# Designing a minibinder against sarcosine oxidase subunit gamma

The target, sarcosine oxidase subunit gamma from Rhodobacterales: MTDLSLAPVVTGPSEISHGAMQLSIDAPQNITALLPHPNCLDAVNTILKSDLGLKFPAPSEVVTHDTLRLIWNGLDHALLLGTSAPLAPLAPYALLADQSGALARFTLTGPDLAEVLARLCPLDLRPTAFGPWRSARSLLGHIDALFVTSDDEGHIEIFVMRSMAQSALTELTHAMQGVAARRSAAL

The starting binder, 65 residues long: MSKDDYIISELFKEQFDYEYLKKSALKVFGDPDDPSYEELIKQLEKDPERAGYNFIRFLYYQIFG

Modelled complex:
Amino acid sequence: MTDLSLAPVVTGPSEISHGAMQLSIDAPQNITALLPHPNCLDAVNTILKSDLGLKFPAPSEVVTHDTLRLIWNGLDHALLLGTSAPLAPLAPYALLADQSGALARFTLTGPDLAEVLARLCPLDLRPTAFGPWRSARSLLGHIDALFVTSDDEGHIEIFVMRSMAQSALTELTHAMQGVAARRSAAL
Amino acid sequence: MSKDDYIISELFKEQFDYEYLKKSALKVFGDPDDPSYEELIKQLEKDPERAGYNFIRFLYYQIFG
């Protein structure tokens, strides 16, 4: 059986640039979905704190410790990134699902981030409106996506289902090209 | 000012109304309990001009982009 996590996420280059903006694409490994069972959040939090230095995120929160991130991904749903450390102690209290290679991650970087995103996402994701270390489920054009911010204002991660990666690349490329063309015309 | 920027600005002047934007957002997300809809409503309540302009710009590009 072929391990699909090793196959290319999109056809063509996995890094592209238009104007001052850069986009990189990968299918991150070591992603676990964590969904606490009803009435088990306190037990989950005890284990997260003692074993990983984390807590289950509040809505739209990204919790980080060392190289680990626990990213809110919907009601009673978080994604753990950064390690495949043993999660067995959580199993009585939460559903754990391996999502390694199931998602495409787009990392959009540069000074025109807000203008590119405004063409595609109905939410205002600028730091003054959304803040650092936040996540939002929203649209990337017509594609369901998870947007993840950090303390780097010129940097955002966008996760989509891997099956939607080529469509997401098309949407992002078109928006990046439009912003780059506007910048060139203004010179 | 680009042609798109001018059109978006004129659409904002004509269409900026909280109840209208709220109805338009519900058509986009389809469910008032959708976390994206809830976040947009929070942004509109906190800074309606800024969030409203951003949303109208999104709609413009979905139709004409």

The site centers on a target loop running from Cys121 to Asp124, with several arginines around it. The binder's fourth helix lies along it: Phe55 and Phe58 touch target Pro122, and Arg50 forms a salt bridge with target Asp124. The binder's third helix reaches target Leu123, Phe130 and Ser138, while its first pairs Asp5 with target Arg182. All the structures and binding effects we discuss come from computation, and none from experiment.

1. We begin with three binder mutations: Phe29 to Ala, Arg50 to Ala and Phe58 to Arg. Predicted affinity is far lower, and the model cannot place the mutant reliably. Phe29 covered target Pro122 and Leu139, Arg50 paired with target Asp124, and Phe58 lay against target Leu120, Cys121 and Pro122. With two rings and a salt bridge removed together, we cannot apportion the blame.

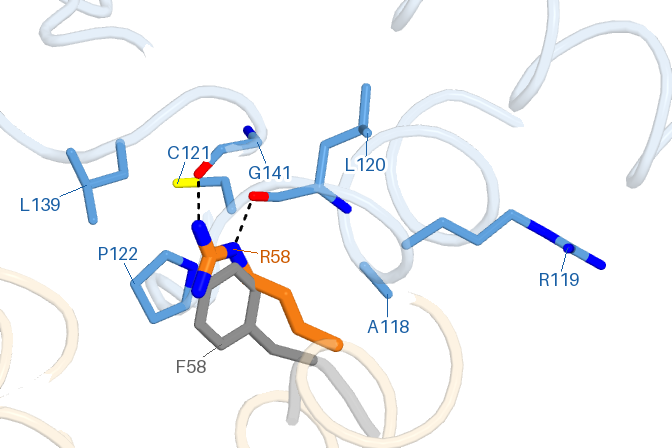
Phe58 to Arg near target Leu120, Cys121 and Pro122, with the old side chain gray, the new one orange and target residues blue. Each close-up shows one of several predicted models, with close polar atoms joined by dashes; a bond that most other predictions lack is treated as absent in the text.

2. Next, Asp17 to Asn, in a binder loop. This mutant ranks about level with the running best, still the starting design. Neither side chain keeps contact with the target, so the charge here appears to matter little. Binder Leu40 picks up a contact with target Leu123, without evident benefit.

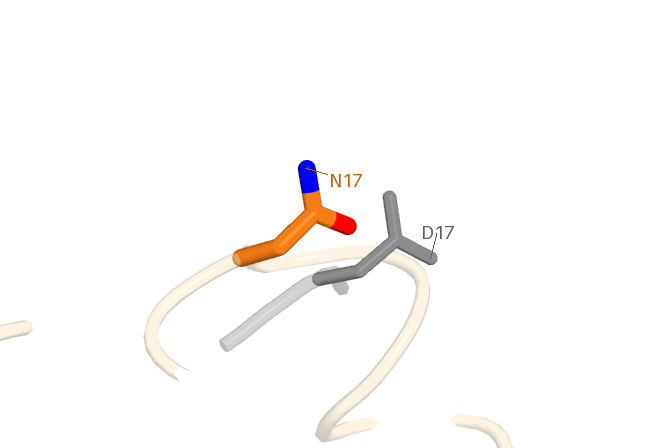
Asp17 to Asn, with no target residue near enough to draw.

3. Now take Glu39 to Ile with Phe58 to Gln. The pair is predicted to weaken binding greatly, and no dependable pose emerges. Glu39, in the third helix, touched target Leu123 and Phe130 and formed a salt bridge with target Arg134, which isoleucine cannot do. Glutamine puts a polar amide where a ring met a largely nonpolar surface. Either could be costly.

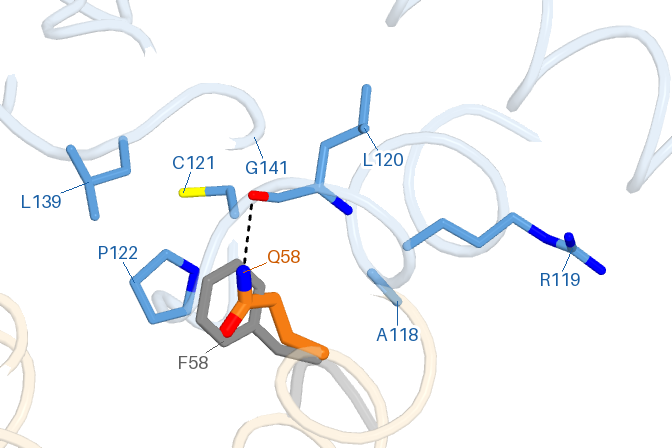
Phe58 to Gln, beside target Leu120, Cys121 and Pro122.

4. This mutant combines Gln43 to Leu, Phe58 to Ile and Gln62 to Tyr. It is a much poorer predicted binder, with an uncertain placement. The two glutamines made hydrogen bonds to the target backbone, Gln43 at Asp124 and Gln62 at Arg119. Leucine's side chain cannot make such a bond, tyrosine has a different reach, and isoleucine lacks a flat ring. Again the causes are entangled.

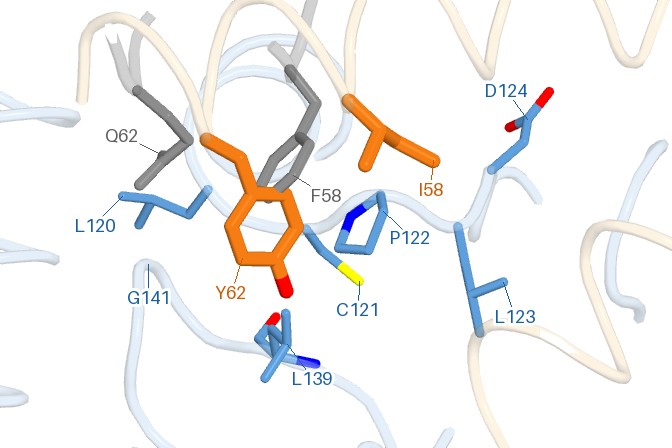
Phe58 to Ile and Gln62 to Tyr, overlaid on the earlier pose, near target Leu120, Pro122 and Gly141.

5. Here we have Tyr20 to Asp, Ser36 to Ala and Glu39 to Leu. Predicted affinity is essentially unchanged, so we keep the starting design. Binder position 20 stays clear of the target. Ala36 gives up serine's hydrogen bonds to the backbone of target Arg137 and Ser138 but still rests against Ser138. Leu39 retains target Leu123 and Phe130 while losing the salt bridge to Arg134. Those polar contacts seem dispensable, unless gains and losses cancel.

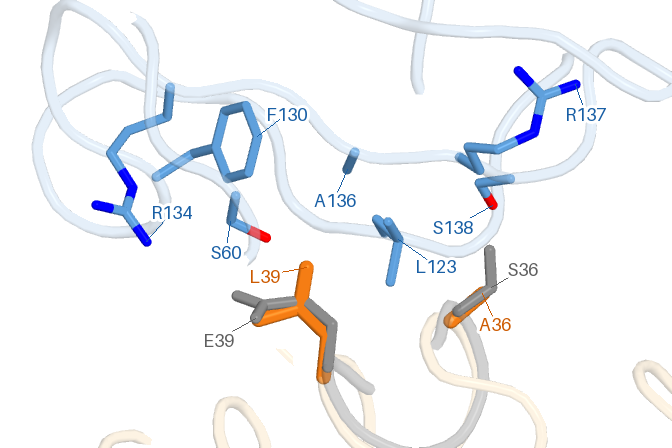
Glu39 to Leu and Ser36 to Ala, facing target Leu123, Phe130, Arg134 and Ser138.

6. Consider Gln43 to Val together with Phe58 to Leu. The mutant ranks far lower and has no well-defined position on the target. Valine cannot reproduce the hydrogen bond from Gln43 to the backbone of target Asp124, and leucine offers target Pro122 less surface than phenylalanine does. This pair alone cannot tell us which matters more.

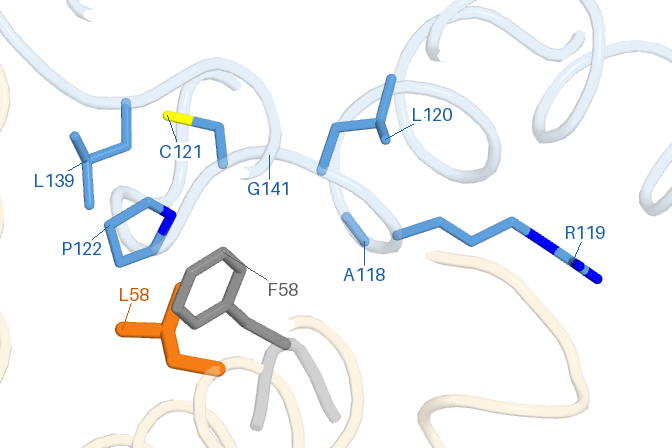
Phe58 to Leu, superimposed on the earlier pose, with target Leu120, Cys121 and Pro122.

7. Then comes Phe58 to Leu by itself. It is predicted to weaken binding severely, and this one mutation is enough to leave the pose unresolved. Leucine is hydrophobic too, so greasiness is evidently insufficient. We can infer that target Leu120, Cys121 and Pro122 favor a broad aromatic face; such rings often stack well on proline. That would also fit the mutants carrying Arg, Gln or Ile here.

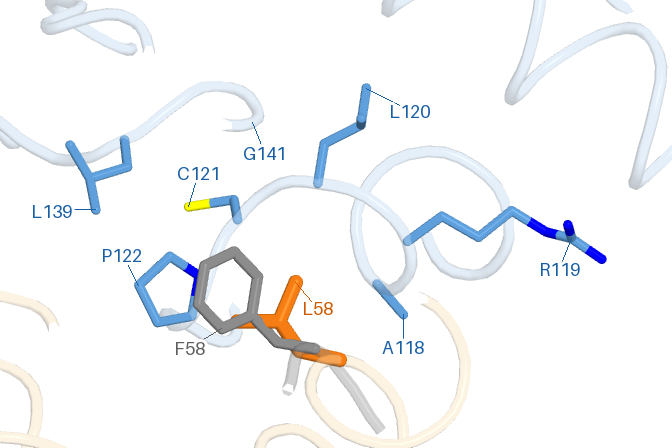
Phe58 to Leu, next to target Leu120, Cys121 and Pro122.

8. We move to the first helix for Asp5 to Thr. Predicted affinity is lower. Aspartate formed a salt bridge with target Arg182, whereas neutral threonine only grazes that residue. The charge pair probably makes a real contribution, even away from the central loop.

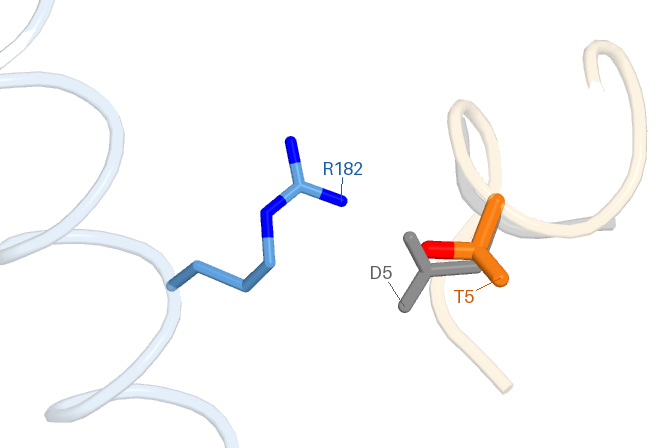
Asp5 to Thr, opposite target Arg182.

9. Back in the fourth helix, we have Phe58 to Tyr. This is predicted to strengthen binding, and the mutant becomes the running best. The ring still lies against target Leu120, Cys121 and Pro122, and its new hydroxyl makes a hydrogen bond to the backbone of target Gly141. Binder Leu40 also gains contact with target Leu123. The likely advantage is a polar anchor added without sacrificing aromatic packing.

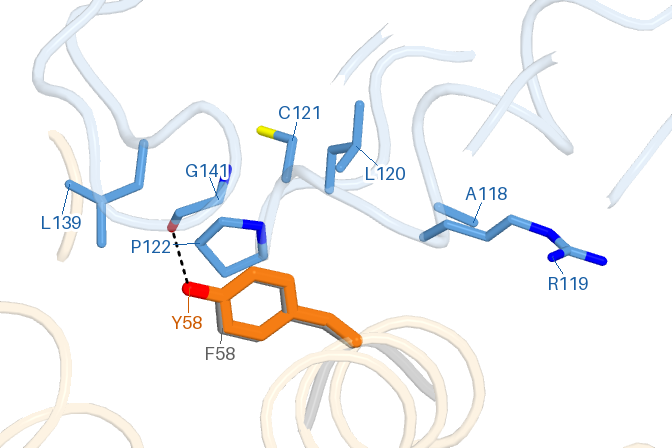
Phe58 to Tyr, among target Leu120, Cys121, Pro122 and Gly141.

10. On that background come Gln15 to Met, Lys23 to Glu and Ser36 to Ala. The mutant ranks higher, and all three are carried forward. Binder positions 15 and 23 make no lasting contact with the target before or after. Ala36 again loses its predecessor's backbone hydrogen bonds while touching target Ser138. The contacts do not explain the gain, and no single mutation can claim it.

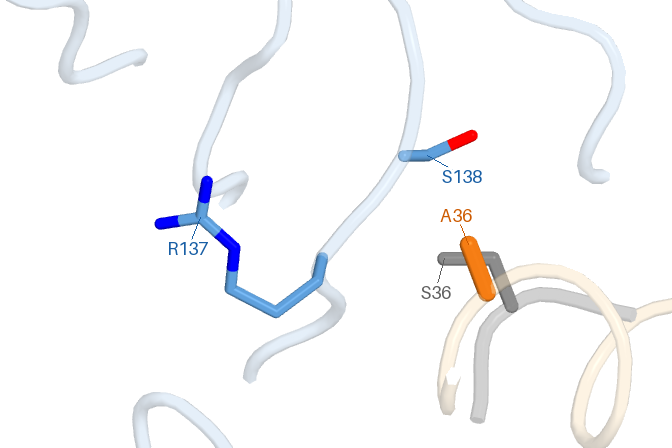
Ser36 to Ala, alongside target Arg137 and Ser138.

11. Now Phe16 to Asn, in a binder loop, and Tyr18 to Leu, in the second helix. The result is a better predicted binder and our new running best. Neither position engages the target, yet binder Leu40 gains contact with target Pro122, and binder Gln43 with target Leu123. Perhaps the pair subtly changes how the helices sit, though that is only an inference.

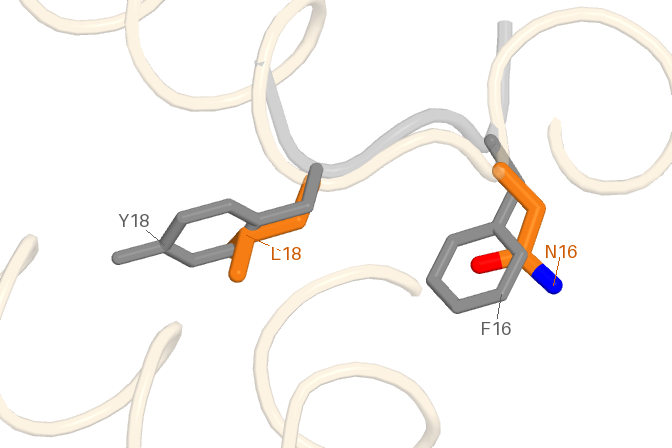
Phe16 to Asn and Tyr18 to Leu, too far from the target for any of its residues to appear.

12. The next mutant carries Val28 to Ile, Ala36 to Lys and Asn54 to Asp. It ranks far below the running best, and its binding pose is unclear. Val28 only brushed target Leu139, as Ala36 did target Arg137 and Ser138. Asn54 made hydrogen bonds to the backbone of target Pro122 and Leu123 and touched Asp124. Aspartate removes a hydrogen-bond donor and puts negative charge near that acid, while lysine brings bulk and positive charge toward Arg137. Both are plausible causes, but neither is isolated.

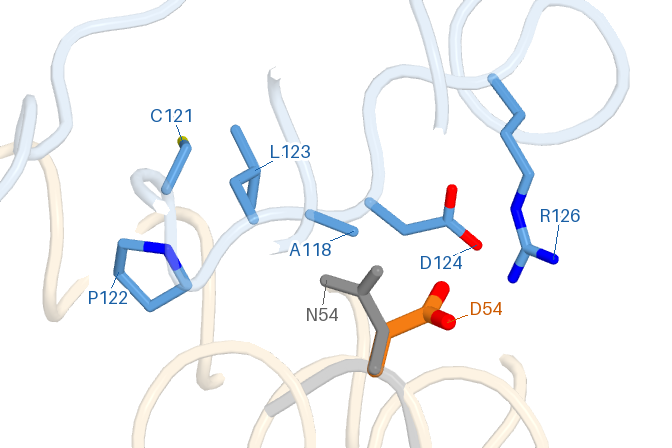
Asn54 to Asp, placed on the earlier pose, near target Pro122, Leu123 and Asp124.

13. In the third helix, we pair Ala36 to Val with Leu40 to Asn. Predicted affinity is much lower. Val36 presses more fully on target Arg137 and Ser138. Asn40 trades leucine's packing on target Pro122 for a hydrogen bond to its backbone, and touches Leu123. Elsewhere, binder Asn54 gains a bond to the backbone of target Cys121, while binder Gln62 loses one to target His142. The new bonds apparently fail to compensate, perhaps because of crowding at 36 or lost nonpolar packing at 40.

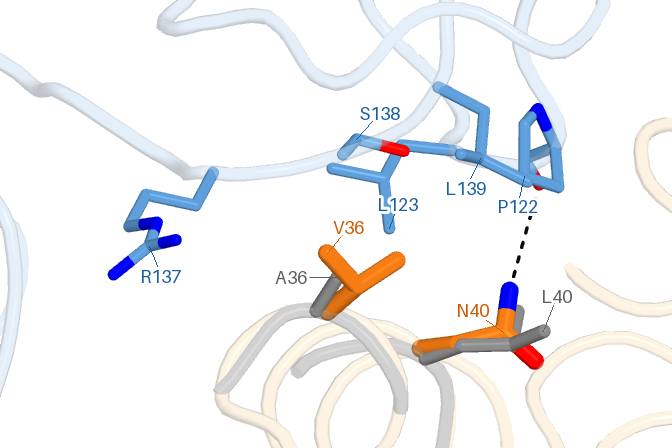
Ala36 to Val and Leu40 to Asn, with target Pro122, Leu123, Arg137 and Ser138.

14. We return to Glu39 to Leu, this time alone. It makes a poorer predicted binder. Both side chains touch target Leu123, and in the running best Glu39 has no salt bridge to lose. Binder Tyr61 gains a hydrogen bond to target Arg119, while binder Gln43 loses contact with Leu123. These shifts offer no clear explanation. The same mutation belonged to a neutral combination in mutant 5, so its effect may depend on context.

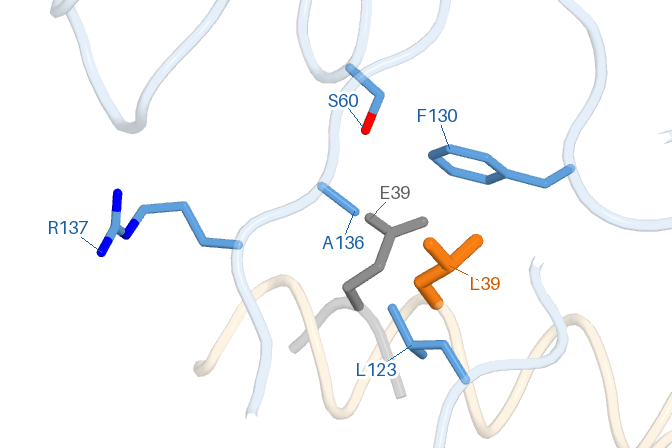
Glu39 to Leu, near target Leu123, Phe130 and Arg137.

15. Here Lys27 to Glu accompanies Glu39 to Leu. Together they are predicted to weaken binding. Binder position 27 remains off the interface, while Leu39 touches target Phe130 as well as Leu123. Binder Tyr61 and Gln43 shift as in mutant 14, binder Asn54 loses its bond to the backbone of target Pro122, and binder Arg57 no longer sits close to target Arg126. Since Leu39 alone also ranks lower, it is the likelier cause.

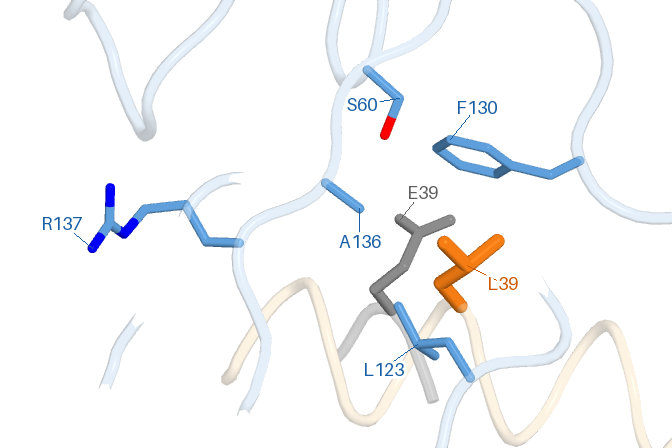
Glu39 to Leu, facing target Leu123 and Phe130.

The overall best is mutant 11, which carries Gln15 to Met, Phe16 to Asn, Tyr18 to Leu, Lys23 to Glu, Ser36 to Ala and Phe58 to Tyr. Its predicted affinity is far higher than the starting design's, and its interface is modelled with confidence.

Its sequence: MSKDDYIISELFKEMNDLEYLKESALKVFGDPDDPAYEELIKQLEKDPERAGYNFIRYLYYQIFG

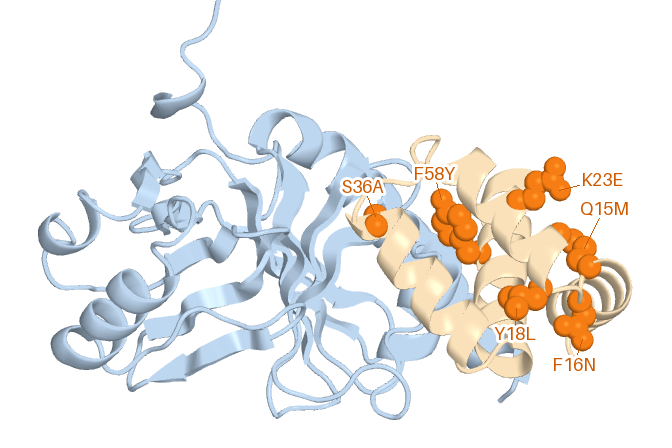
The final complex, with the target pale blue, the binder pale orange and the side chains that differ from the start as orange spheres.

So what does this target want? The predictions favor an aromatic ring at binder position 58, preferably tyrosine, which covers target Leu120 to Pro122 and bonds to the backbone of Gly141. They also favor an acidic Asp5 opposite target Arg182 and, in the final background, glutamate over leucine at binder position 39.

Other preferences rest on contacts and combined mutations, so they are less certain. Nonpolar Phe29, Leu40 and Phe55 on the binder surround target Pro122. The binder's amides at Gln43, Asn54 and Gln62 bond to the target backbone, its Arg50 pairs with target Asp124, and its position 36 seems best kept small. Above all, the predictions argue against removing the ring at 58 or the charge at 5, and more tentatively against bulk at 36, a polar residue at 40 or an acid at 54.